Designing an antibody Fv against a DUF1508 domain-containing protein

The target is a DUF1508 domain-containing protein: MAYTIGKAPKGYEWTLESADGDPMFMNRKGKTWGILVTKDGKFVERRGVFVPADREKETQSFITAMEESLRQSLK

The starting Fv, with each chain numbered sequentially: VH: QVQLVQSGAEVKKPGASVKVSCKASGYTSTNYLMHWVRQAPGQGLEWMGRINYKNGETKYAPRLQDRVTMTRDTSTSTVYMELSSLRSEDTAVYYCAREDEYGELYWGQGTTVTVSS VL: DVVMTQSPLSLPVTLGQPASISCKSSQSLKYKFFFPPINWFQQRPGQSPRRLIYWDKIRDSGVPDRFSGSGSGTDFTLKISRVEAEDVGVYYCMQTRQDPYTFGQGTRLEIK

Structure prediction before any mutation:
């Protein structure tokens, strides 16, 4: 299943990434999604969100909320 | 459908102990945390602590740690909260709240404990 | 302990109008690169609490999209875009950044 993020703000690059599990509660079922932000190939910021396995169908909306928060942060 | 049913209301004298039960029914995982939260009349919510149902590990709020004990009985799918050396300020509704392996939260109906002389 | 301070404590609102509830923490709730671990609960009269929002921005399942959370660091807001009669009750913020978990004092929302 493919998920999307919009174009990075001007002057930045960003990529969508994922990993199993919850960053705070290691034995939760689900997947953590993240956006890694770089500028000229160097780390700037990362934002993450945990999507529980029983809400997997809502993954795009979690990712969209993460993206919106990150856009605000990069202003 | 997960249901949490708590034991009935209790009236206690100062210095006594109370033990409130919280029983899960319906389909449920054993990999969860059970939180206890209380609410004095007309007041806000206070987190008392949690127990990891799977392994029995507990964490208590420092204000209560000398008086509170949380246990579980895996044979009956029941979690217990015991509060000792009761005072009038312990008069409250006591809630159990189950946090499952997805992070979903389910609440019991509450148990009223009244401490009066 | 992290102290959570809510304002206002009483919030009369006209049906259909927006409402905002503020929550301020005594310490930063920043947690790595994630949303702050702050939660919003609703308690309708005579009922158990119900979680509305967790991780500051994530609505719990079945929560209407008229509820939203925002904030950063120590300052957080729950917004209701259009208040409905069923929204009457007390709203609590709660942090899970560190033990013990702590609630704000509550905000009573009433229809005027």

The structures and binding effects described here, however plausible, are computed predictions rather than measurements.

1. What does heavy Y102R do in CDR-H3? Result: it ranks far worse than the starting design, which is the reference. The tyrosine lies against target Lys29, Ala53 and Asp54, while the arginine candidate cannot be placed reliably. Losing the ring and putting a positive charge near that lysine may both count.

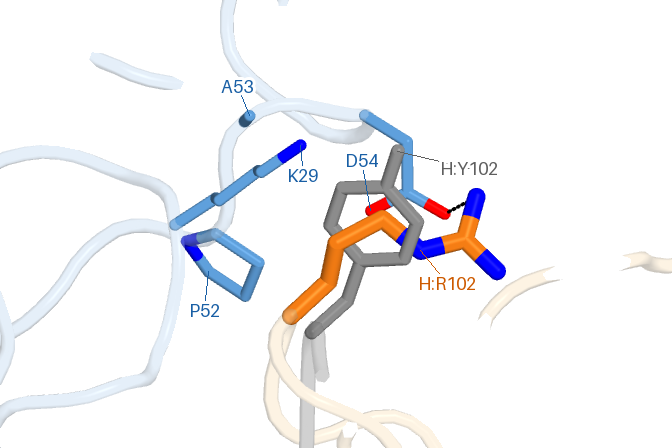
Heavy Y102R, with the old side chain gray, the new one orange, and target Lys29, Pro52, Ala53 and Asp54 blue. In every panel, a dashed line is a polar contact in that particular model; only those that persist from model to model count as bonds in the text.

2. How does the neighboring mutation, heavy E101Q, fare? Result: it is inferior by the score. The glutamate meets target Lys29 through packing, a backbone hydrogen bond and a salt bridge. Glutamine has a similar shape but yields no dependable pose, which suggests that the charge matters.

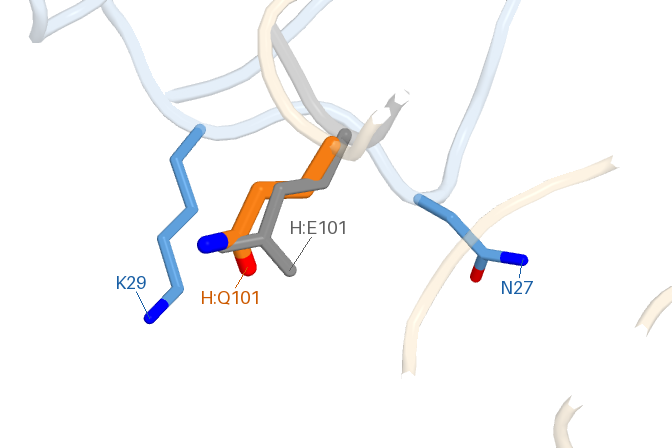
Heavy E101Q with target Asn27 and Lys29.

3. What about heavy Y102S + light F34L? Result: the pair is predicted to be very damaging. Light Phe34, in CDR-L1, rests on target Pro23, Thr32, Gly48 and Val49. With both aromatic rings gone, the binding mode is uncertain, and neither mutation can be blamed alone.

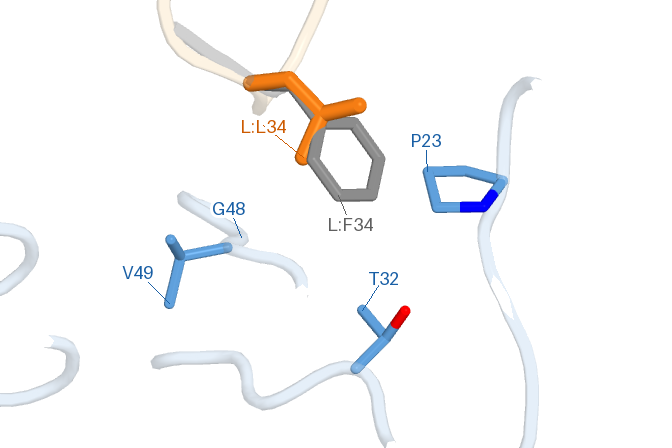
Light F34L, laid onto the earlier design's pose, with target Pro23, Thr32, Gly48 and Val49.

4. What follows from reversing a CDR-H3 charge with heavy E104R? Result: the candidate ranks better and becomes the reference. The glutamate sits close to target Asp54, another acid. Arginine forms a salt bridge there, apparently turning repulsion into attraction.

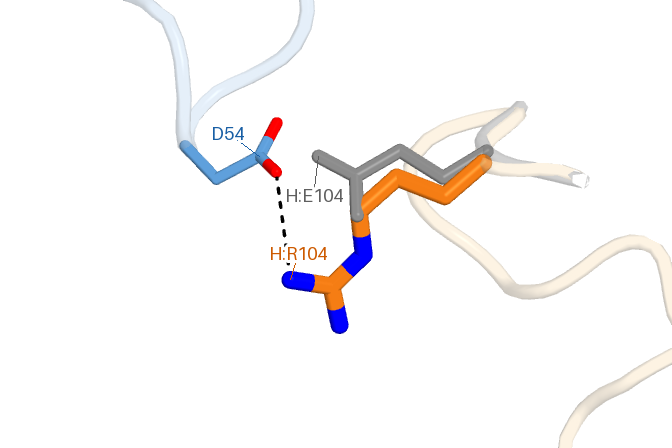
Heavy E104R with target Asp54.

5. How does a larger ring compare, in heavy Y102W? Result: it is far inferior by the score. Tryptophan keeps the tyrosine's contacts with target Lys29, Ala53 and Asp54 and adds Pro52, so the contacts do not explain the drop.

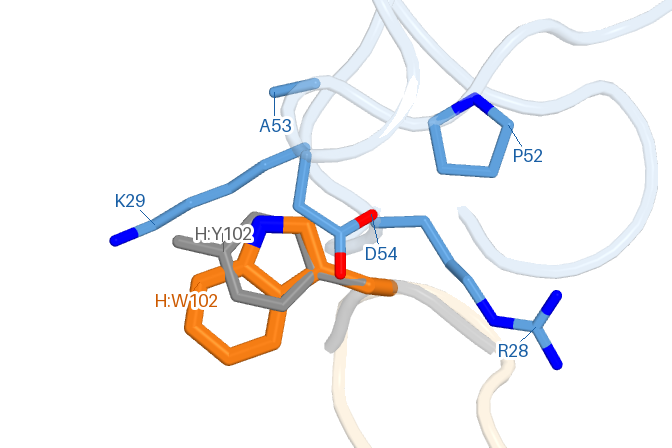
Heavy Y102W with target Arg28, Lys29, Pro52, Ala53 and Asp54.

6. What happens with light K32V + K57V, in CDR-L1 and CDR-L2? Result: this candidate ranks far worse. Light Lys32 grazes target Pro23, and its replacement has no lasting contact. Light position 57 trades a faint touch on target Ser69 for packing on Ala65. Other contacts shift, and light Tyr31 loses its hydrogen bond to the target Pro23 backbone. The cost may be indirect, and cannot be assigned to either mutation.

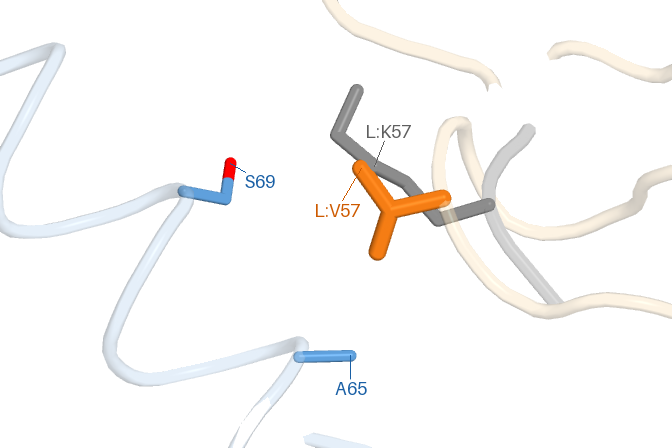
Light K57V with target Ala65 and Ser69.

7. Where does heavy R104H + light F34N land? Result: it is predicted to be highly damaging. No reliable pose emerges. Histidine, mostly neutral, is unlikely to sustain the salt bridge to target Asp54, and asparagine offers little nonpolar surface to target Pro23 and Val49. Either or both could be responsible.

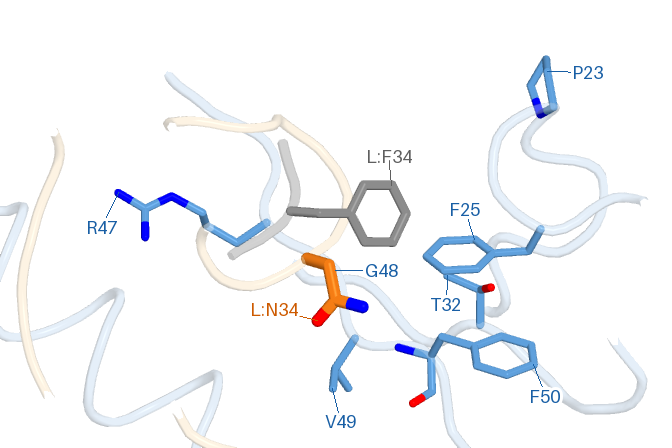
Light F34N with target residues including Pro23, Thr32, Gly48 and Val49.

8. What is the effect of heavy E99I in CDR-H3? Result: by the score, it is far inferior. The glutamate lies along target Arg28 and forms a salt bridge with it. Isoleucine hardly reaches that arginine and cannot balance its charge, the likely reason for the loss.

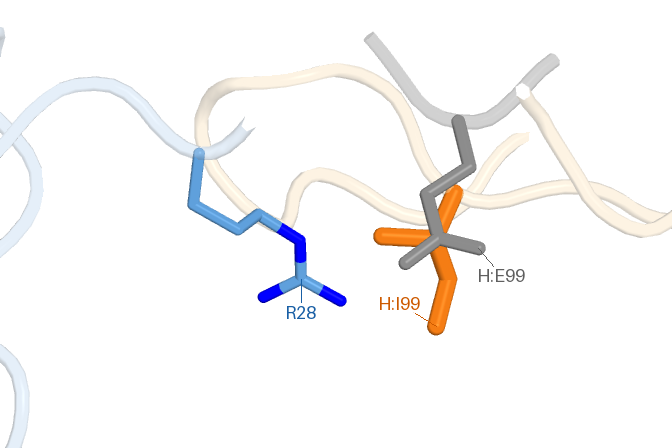
Heavy E99I with target Arg28.

9. What if heavy G103L adds a side chain to the same loop? Result: the mutation is predicted to be advantageous and joins heavy E104R in the reference. Glycine only brushes target Arg28, whereas leucine packs against both Arg28 and Phe50, probably filling unused space. Heavy Asp100 also gains a backbone hydrogen bond to target Arg28, though light Tyr31 loses its bond to target Pro23.

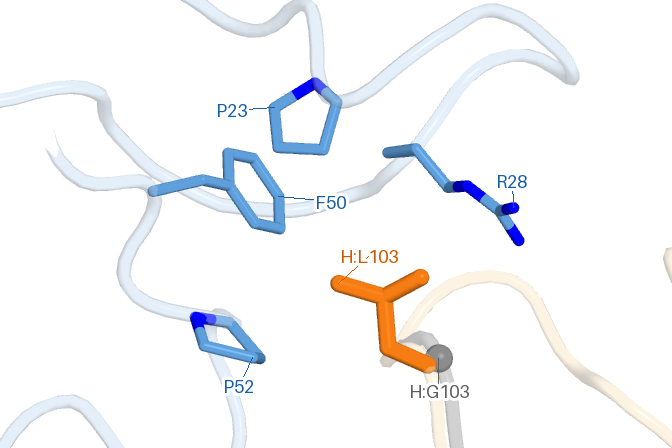
Heavy G103L with target Pro23, Arg28, Phe50 and Pro52.

10. How does light F35N fare in CDR-L1? Result: it ranks far worse. The phenylalanine spans target Arg47 and Val49 on a strand and Met66 and Ser69 on a helix. Asparagine hydrogen-bonds to target Arg47 and Ser69, but that seems a poor exchange for covering a partly hydrophobic patch. Light Ile58 also loses contact with target Val49.

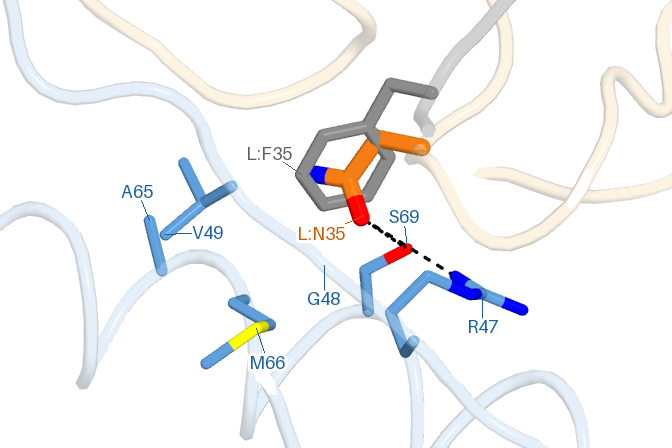
Light F35N with target residues including Arg47, Val49, Met66 and Ser69.

11. What comes of light K57L + R97L, in CDR-L2 and CDR-L3? Result: the pair is superior by the score, and both mutations enter the reference. Where light Lys57 skims target Ser69, leucine settles against Ala65 and Met66 on the target helix. Light position 97 stays marginal to target Met24. The helix packing is a plausible cause, although neither mutation is tested alone.

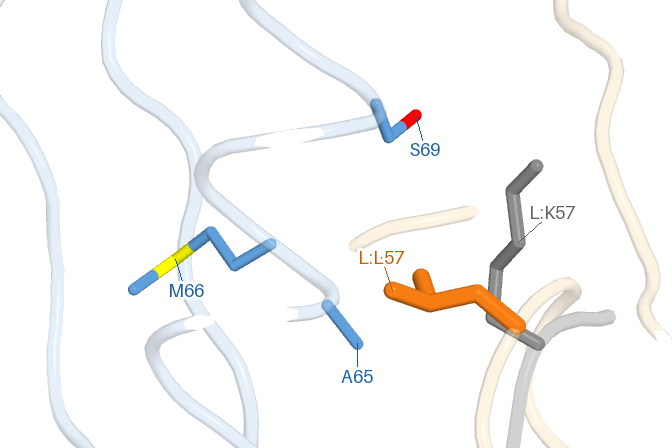
Light K57L with target Ala65, Met66 and Ser69.

12. What does removing two hydroxyls do, in heavy Y32F + light Y31F? Result: the candidate ranks far worse. Heavy position 32, in CDR-H1, loses its slight contact with target Met26. Light Phe31 still rests on target Met24 but gives up the tyrosine's hydrogen bond and packing with Asp22, and light Lys32 loses its salt bridge to that aspartate. These polar losses may explain the result, but the mutations' effects are not separated.

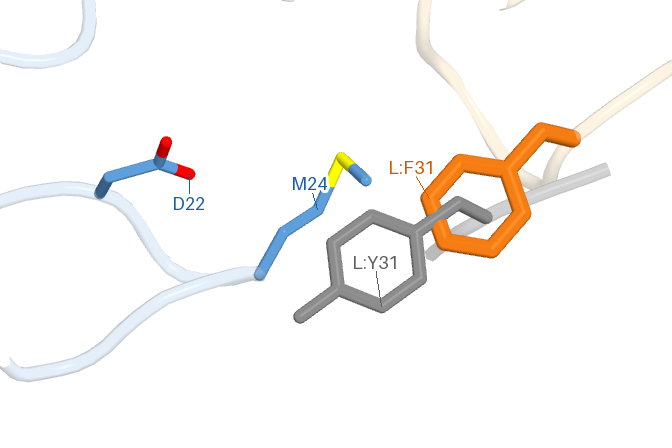
Light Y31F with target Asp22 and Met24.

13. How does light P37W compare in CDR-L1? Result: it is predicted to be very damaging. Both side chains contact target Met24, but with tryptophan, light Phe34, Trp55 and Leu57 lose their packing on target Pro23, Met24 and Ala65 respectively. Light Trp55 meets target Phe50 instead. Added bulk, or the loss of proline's rigidity, may unsettle these neighbors.

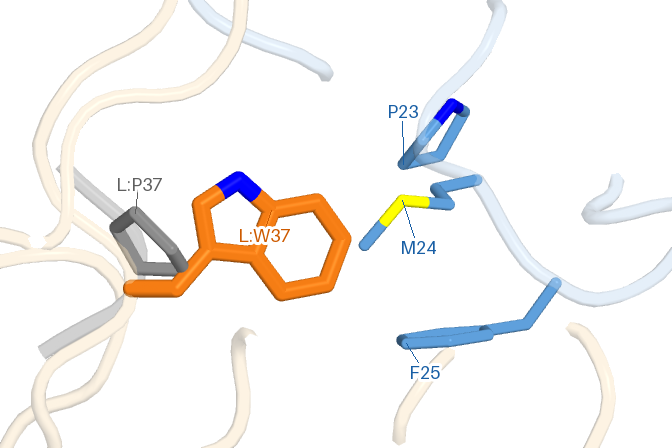
Light P37W with target Pro23, Met24 and Phe25.

14. What about light F33N + F35P, both in CDR-L1? Result: the pair ranks worse. Light Phe33 covers target Thr32, Arg46, Arg47 and Gly48, while asparagine keeps only the Arg46 packing and the backbone hydrogen bond with Gly48. Light Pro35 leaves the patch between strand and helix and scarcely meets target Gly48. Reduced packing at both sites probably contributes.

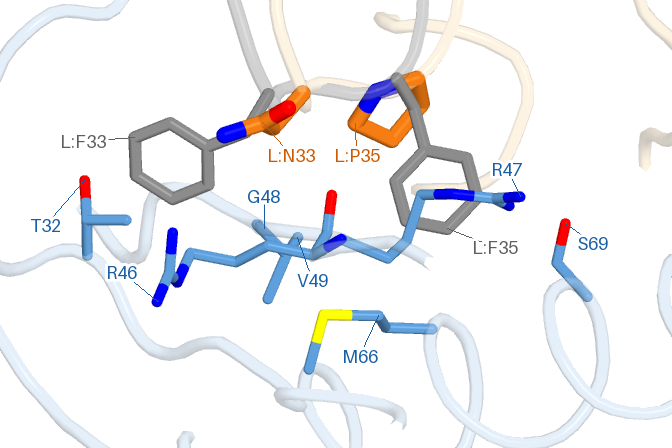
Light F33N + F35P with target Thr32, Arg46, Arg47, Gly48, Val49, Met66 and Ser69.

15. Where does heavy L103N + light F33N stand? Result: it is far inferior by the score. Heavy Asn103 stays against target Arg28 and hydrogen-bonds to it, but loses Phe50. Light Asn33 retains only packing on target Arg46, this time without the backbone bond to Gly48. Both mutations remove hydrophobic contact, and their shares of the cost are unknown.

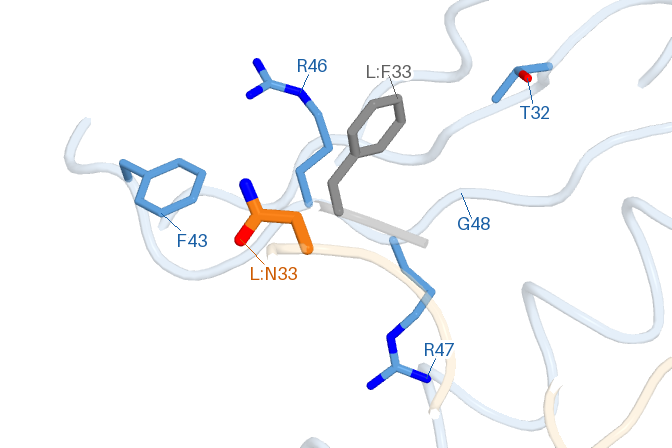
Light F33N with target Thr32, Phe43, Arg46, Arg47 and Gly48.

16. What does light F35M do? Result: it ranks worse than the reference. Methionine keeps the contacts with target Arg47, Val49, Met66 and Ser69 and adds Ala65. Among other shifts, light Tyr31 lets go of target Asp22. The drop is milder than with asparagine, suggesting that this site prefers a nonpolar side chain, especially a ring.

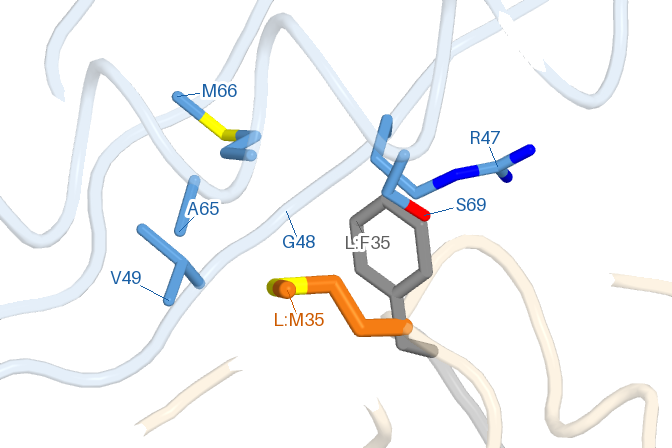
Light F35M with target Arg47, Gly48, Val49, Ala65, Met66 and Ser69.

The best design is candidate 11, which carries heavy G103L + E104R and light K57L + R97L. It ranks far better than the start, and its interface is modelled with confidence.

Its sequence: VH: QVQLVQSGAEVKKPGASVKVSCKASGYTSTNYLMHWVRQAPGQGLEWMGRINYKNGETKYAPRLQDRVTMTRDTSTSTVYMELSSLRSEDTAVYYCAREDEYLRLYWGQGTTVTVSS VL: DVVMTQSPLSLPVTLGQPASISCKSSQSLKYKFFFPPINWFQQRPGQSPRRLIYWDLIRDSGVPDRFSGSGSGTDFTLKISRVEAEDVGVYYCMQTLQDPYTFGQGTRLEIK

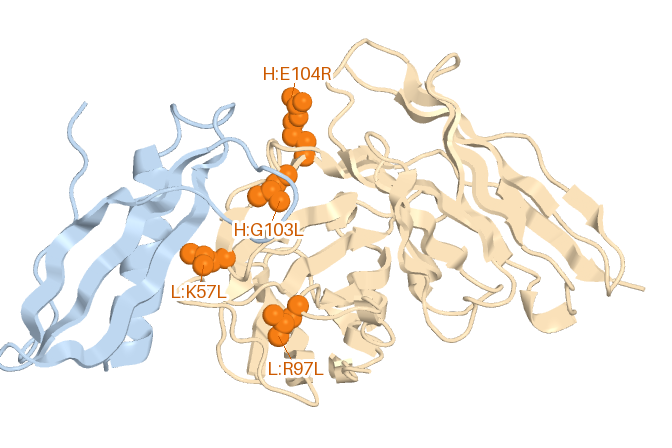
The final complex, with the target pale blue, the binder pale orange and side chains that differ from the start as orange spheres.

Against this target, the predictions favor a CDR-H3 that complements the charged loops: heavy Glu99 for target Arg28, heavy Glu101 for target Lys29, and heavy Arg104 for target Asp54. Between them, they prefer tyrosine at heavy 102, over arginine or tryptophan, and leucine at heavy 103, reaching target Phe50.

On the light chain, they favor phenylalanines at 33, 34 and 35 along the target strand from Arg46 to Val49, and proline at 37 beside target Met24. Light Tyr31 and Lys32 supply polar partners for target Asp22, and light Leu57 gives the target helix a nonpolar one. Support for light positions 31 to 34 and 57 comes only from paired mutations.

The predictions disfavor neutralizing the salt bridges, placing an acid beside target Asp54, exchanging hydrophobic packing for small polar groups, and putting tryptophan at heavy 102 or light 37. An added contact or hydrogen bond does not by itself mean stronger predicted binding.